# Mutating a minibinder against a phosphodiesterase

The target is a phosphodiesterase, and the sequence used here may be just one domain of it.

Target sequence: MELKEKYELHERYKTCIYADSDDAGNITRLECGQHIIPSNDYMHFFRVDRYVTDTIQNYKVVWNGRVAELQAIDLEIEKSVKAIYFAPTKEELEREKAEMEAKIKMLEEQIAAQQVAPIEKE

Starting minibinder, 78 residues: GDPNFDYDYYFDDDDEYDEDFPSEYLDHISFLIYMVRVVIRRAIRNGGNLDVELLIKLLRRIVKVAIAYARVIAKRLQ

The site combines target strands, which carry C16, Y18 and F45, with a target loop running from Q34 to Y42. The starting binder lays its first helix across both. Each step mutates the baseline, meaning the best design so far. All structures here are computed, so every effect on binding is a prediction rather than a measurement.

Step 1. Problem: What does F31M do in the binder's first helix? Solution: It is predicted to be very harmful. F31 rests against target Y18 and F45, and with methionine the binder has no reliable placement. A flexible chain probably cannot replace a flat ring between these aromatic neighbors.

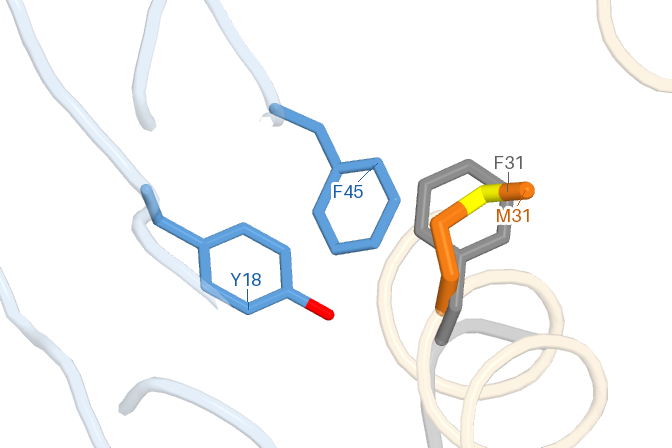
F31M beside target Y18 and F45, with the old side chain gray, the new one orange and target residues blue. Throughout, dashed lines are the polar contacts of just the one model drawn; the text goes by what most predictions agree on, which may be fewer bonds.

Step 2. Problem: How does Y34D, one turn along the helix, fare? Solution: It ranks far worse. Y34 contacts target Y18, P38 and D41 and hydrogen bonds to the backbone of target Y42. Aspartate yields no convincing complex, plausibly because it is too short and brings negative charge near target D41.

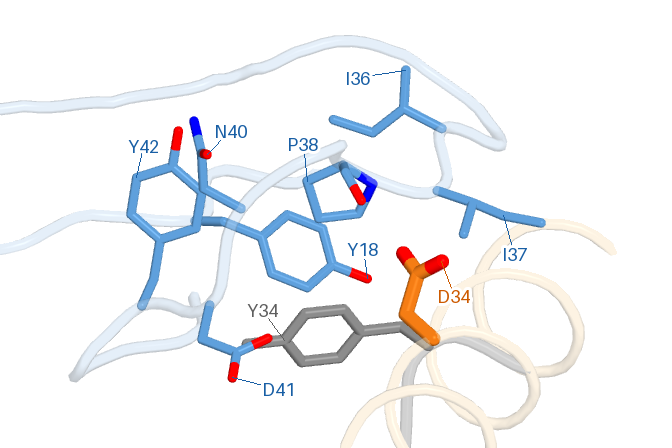
Y34D laid onto the earlier pose, near target Y18, P38, D41 and Y42.

Step 3. Problem: What if Y34D is paired with R37L in the same helix? Solution: The pair comes out far behind in the prediction. Binder R37 normally hydrogen bonds to the backbone of target P38, and this variant finds no dependable pose. Y34D does comparable damage alone, so the result says little about R37L.

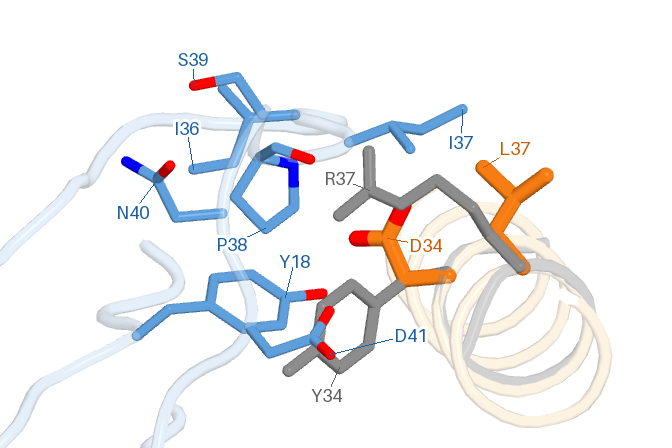
Y34D and R37L laid onto the earlier pose, with target Y18 and I36 through D41.

Step 4. Problem: What happens with F21E, in the loop before the helix? Solution: It ranks far better and becomes the baseline. F21 lies against target E8 and R12, whereas E21 forms a salt bridge with target R47. The pose shifts, and binder Y9 now meets target V67. Both the charge pairing and the repositioning may contribute.

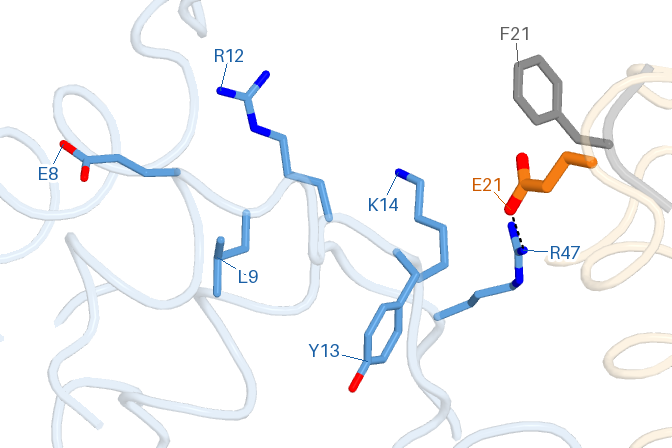
F21E with target E8, R12, K14 and R47 among the residues drawn.

Step 5. Problem: How does F31M behave on this new baseline? Solution: Again it is predicted to be very harmful. F31 still sits against target Y18 and F45 after the shift, and methionine again leaves the binder's position uncertain.

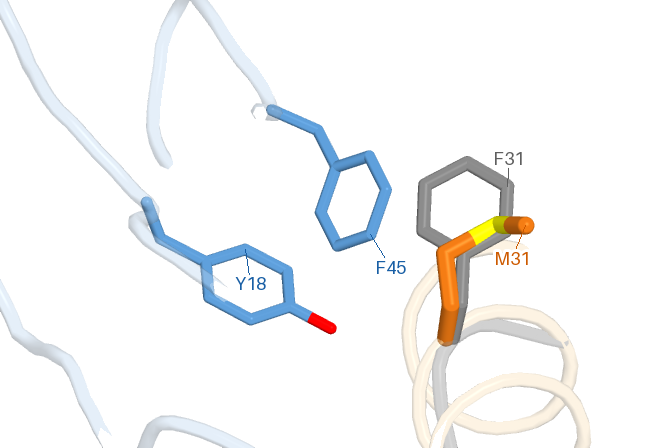
F31M laid onto the earlier pose, beside target Y18 and F45.

Step 6. Problem: What comes of combining D2E, in the N-terminal loop, with S23D, early in the helix? Solution: Together they are predicted to be helpful, and both join the baseline. D2 has no stable partner, while E2 grazes target Y42 and M43. S23 hydrogen bonds to target Q34 and H35, and D23 keeps the H35 bond. Elsewhere, the backbone of binder G1 gains a hydrogen bond to target D20, and binder P3 and F5 settle against target D41 and H44, respectively. A better seated N-terminus may explain the gain, but neither mutation can be credited alone.

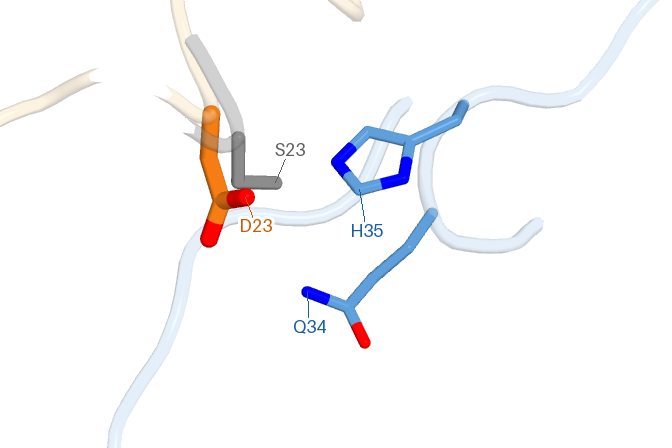
S23D beside target Q34 and H35.

Step 7. Problem: With those two mutations in place, what does F31M do? Solution: It ranks far worse once more, with no trustworthy pose. The added loop contacts apparently cannot make up for losing the ring against target Y18 and F45.

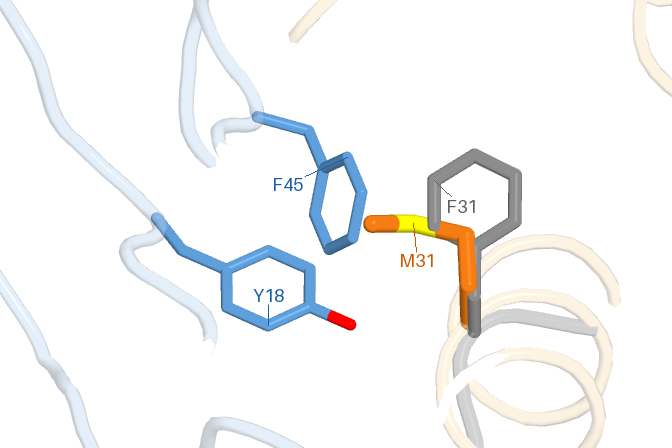
F31M overlaid on the earlier pose, with target Y18 and F45.

Step 8. Problem: How does Y10M affect the binder's N-terminal loop? Solution: It comes out behind in the prediction. Y10 leans on target F45 and hydrogen bonds to its backbone, while M10 holds no lasting contact. Binder G1 loses target D20, and binder D6 and Y9 lose target R66, suggesting that tyrosine steadies the loop. The bridge from binder E21 to target R47, absent from the current baseline's model, returns without making up the difference.

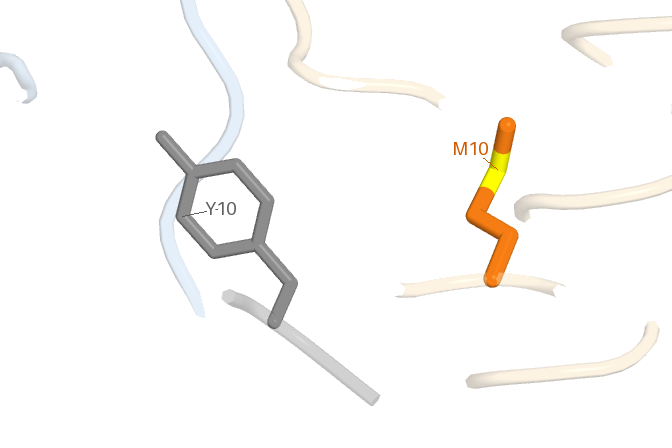
Y10M, with the old binder laid onto the new pose.

Step 9. Problem: What about F5Y in the same loop? Solution: It is predicted to be harmless, ranking about level, and the baseline keeps F5. Phenylalanine contacts target M43, H44 and F45. Tyrosine gives up the F45 contact and hydrogen bonds to the backbone of target Y42, which looks like an even trade.

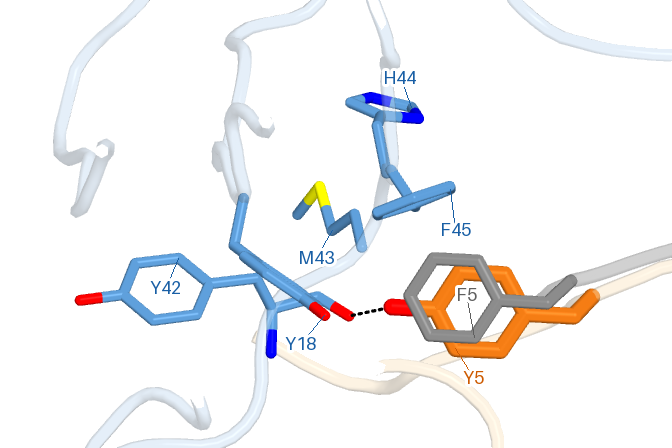
F5Y among target Y18, Y42, M43, H44 and F45.

Step 10. Problem: What does E2S do near the binder's N-terminus? Solution: It ranks far worse. E2 only brushes target Y42 and M43, and S2 still brushes M43, so direct contacts hardly explain the size of the drop. The effect may be indirect, since binder G1, F5 and Y9 lose their respective contacts with target D20, H44 and R66, although binder D23 gains packing against target H35.

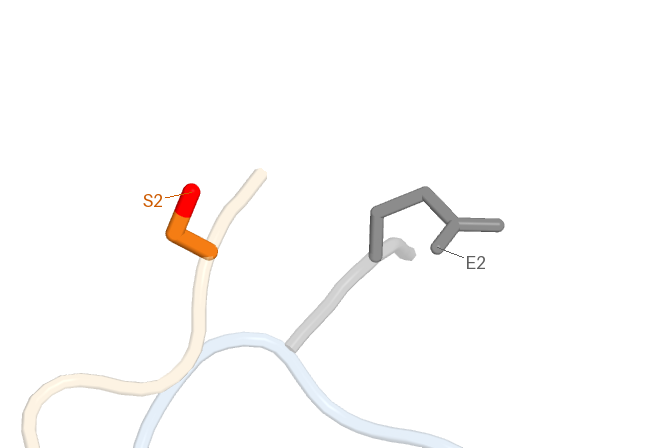
E2S, with the old binder laid onto the new pose.

Step 11. Problem: How do the helix mutations Y34T and R41Y fare together? Solution: They are predicted to be very harmful, and no reliable complex emerges. Threonine removes the ring that meets target Y18 and P38 and likely cannot reach the backbone of target Y42. R41Y removes an arginine that bonds to the backbone of target S39 and pairs with the charge of target D41. Either loss, or both, could be responsible.

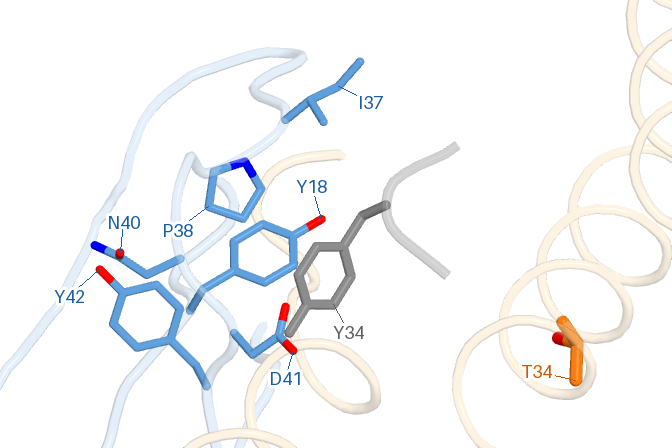
Y34T laid onto the earlier pose, near target Y18, P38, D41 and Y42.

Step 12. Problem: What follows from N4A in the N-terminal loop? Solution: The design ranks worse. N4 shares a backbone-to-backbone hydrogen bond with target M43, which A4 merely skims. Alanine has the same backbone groups, so asparagine may help by shaping the loop. Consistent with that, binder G1, Y9 and F11 lose contacts with target D20, R66 and R47, even as binder E21 and D23 gain some.

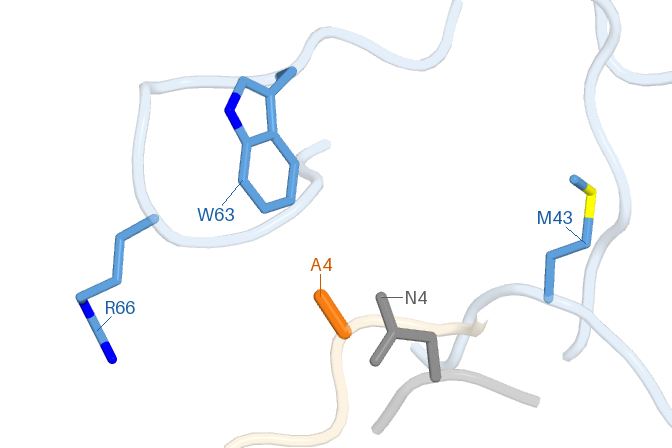
N4A with target M43, W63 and R66.

Step 13. Problem: What does Y10F, which removes only a hydroxyl from this loop, do? Solution: It is predicted to be harmful. F10 still lies against target F45 but cannot hydrogen bond to its backbone. Binder G1 also lets go of target D20, and binder Y9 of target R66 and V67. Together with Y10M, this suggests that the hydroxyl helps hold the loop in place.

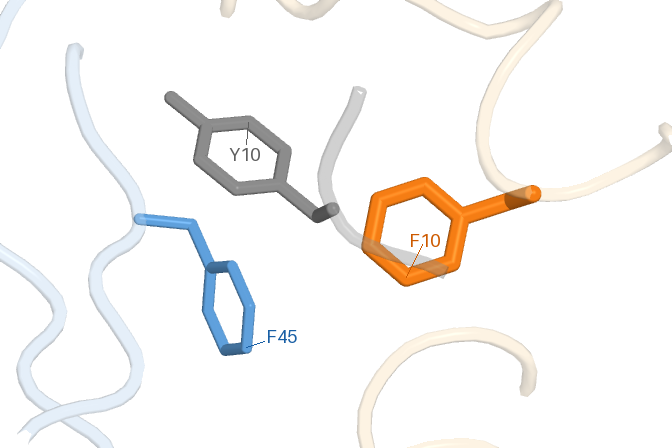
Y10F beside target F45, with the old binder laid onto the new pose.

Step 14. Problem: How does G1Y, at the very tip of the binder, rank? Solution: It comes out behind in the prediction. Glycine bonds to target D20 through its backbone. Tyrosine also hydrogen bonds to that residue and packs against it and target M43, but binder P3 and F5 lose target D41 and H44. The added bulk may unseat the neighboring loop.

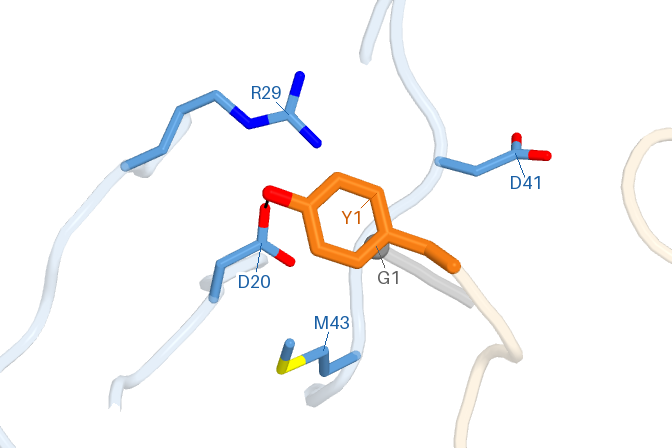
G1Y among target D20, R29, D41 and M43.

Step 15. Problem: And G1N, with a smaller, polar side chain? Solution: This also ranks worse. The backbone bond to target D20 gives way to glancing contacts with target D20, R29, D41 and M43, and binder P3 again loses target D41. Both replacements point to a need for glycine's small size or backbone freedom.

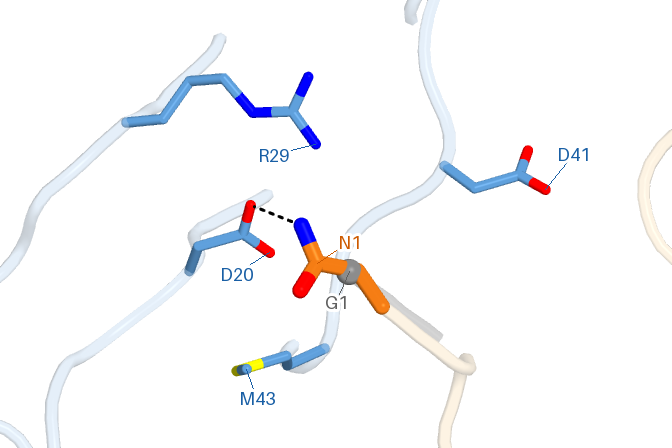
G1N among target D20, R29, D41 and M43.

Step 16. Problem: Back in the helix, what is the effect of D27G? Solution: It is predicted to be very harmful. D27 nestles against target C16 and R47, forms a salt bridge with that arginine and hydrogen bonds to the backbone of target H35. Glycine gives no settled pose, probably because it strips away these interactions and may also loosen the helix.

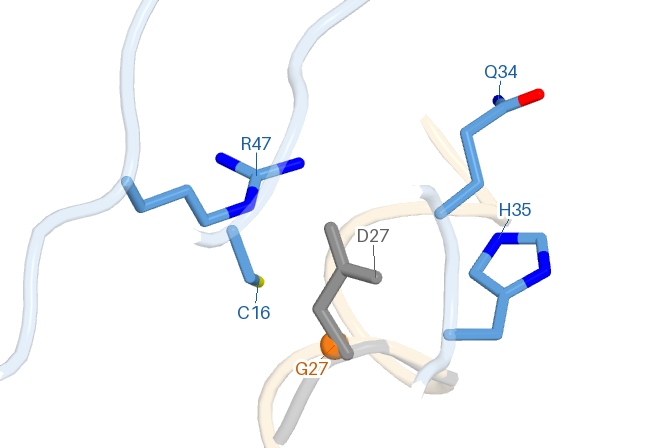
D27G laid onto the earlier pose, with target C16, Q34, H35 and R47.

Step 17. Problem: What does S30K do one turn further on? Solution: It ranks far worse. S30 sits against target H35 and hydrogen bonds to its backbone, while the lysine variant cannot be placed with confidence. The helix runs close to the target loop here, likely leaving little room for a long, charged side chain.

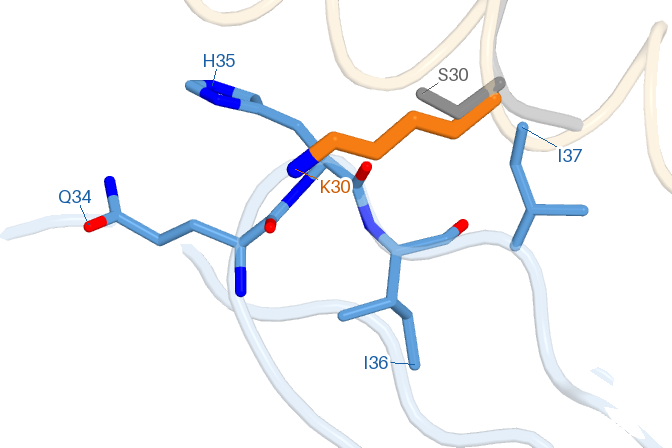
S30K laid onto the earlier pose, beside target Q34 through I37.

Step 18. Problem: How does the helix mutation R37L fare on its own? Solution: It comes out ahead in the prediction and joins the baseline. R37 rests on target I37 and bonds to the backbone of target P38, whereas L37 touches both only lightly. Elsewhere, binder D23 gains packing and binder D27 a hydrogen bond with target H35, and binder V38 meets target D41, though binder F5 loses target H44. The shorter leucine may let the helix seat better. In step 3, Y34D apparently masks any such benefit.

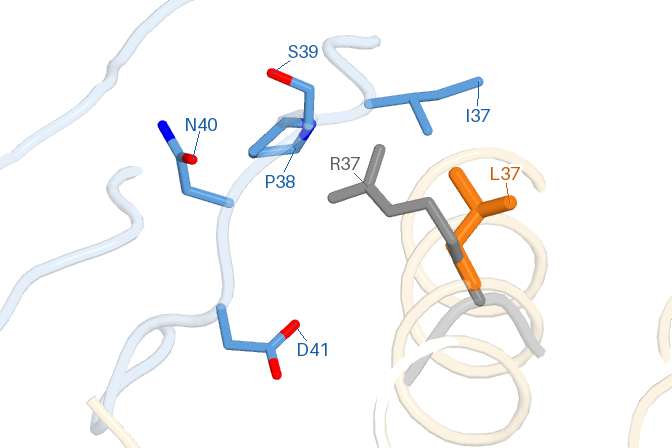
R37L beside target I37, P38, S39, N40 and D41.

Step 19. Problem: What does H28N, also in the helix, change? Solution: It ranks about the same, so the baseline keeps H28. Neither histidine nor asparagine makes a persistent target contact, which probably explains the neutral result.

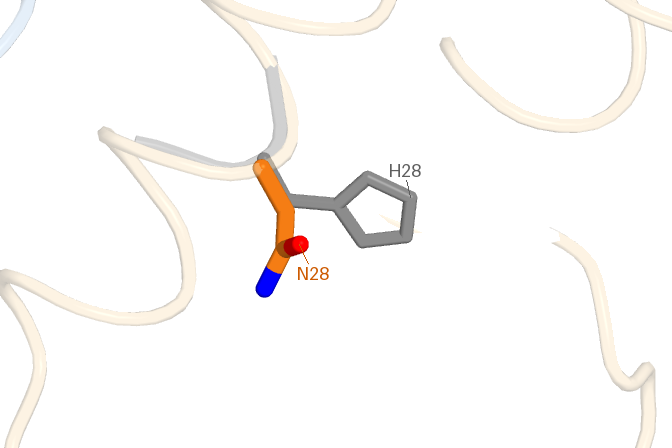
A close-up of H28N on the binder.

The best design overall is the baseline from step 18, carrying D2E, F21E, S23D and R37L. It ranks far better than the start, and its interface is predicted with confidence.

Final sequence: GEPNFDYDYYFDDDDEYDEDEPDEYLDHISFLIYMVLVVIRRAIRNGGNLDVELLIKLLRRIVKVAIAYARVIAKRLQ

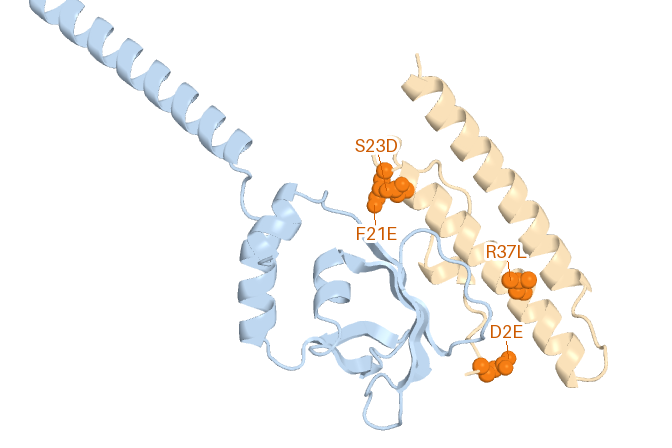
The whole final complex, with the target pale blue, the binder pale orange and side chains that differ from the start as orange spheres.

What does this target want from a binder? The predictions favor a helix with an aromatic center: binder F31 against target Y18 and F45, and binder Y34 against target Y18 and P38, bonding to the backbone of target Y42. Beside it, they favor compact polar residues, D27 and S30, that bond to the backbone of target H35. Complementary charges flank this center in the final model, with binder E21 and D27 facing target R47, and binder R41 and R45 facing target D41, although neither binder arginine is tested alone. At binder position 37, leucine is preferred to arginine.

In the binder's N-terminal loop, the predictions favor glycine at 1, glutamate at 2, asparagine at 4 and tyrosine at 10, whose hydroxyl reaches the backbone of target F45. Position 5 accepts phenylalanine or tyrosine, and helix position 28 accepts histidine or asparagine. The changes to avoid are removing the central rings, stripping the side chain from 27, putting a long, charged residue at 30, and gaining a local contact at the expense of the surrounding loop.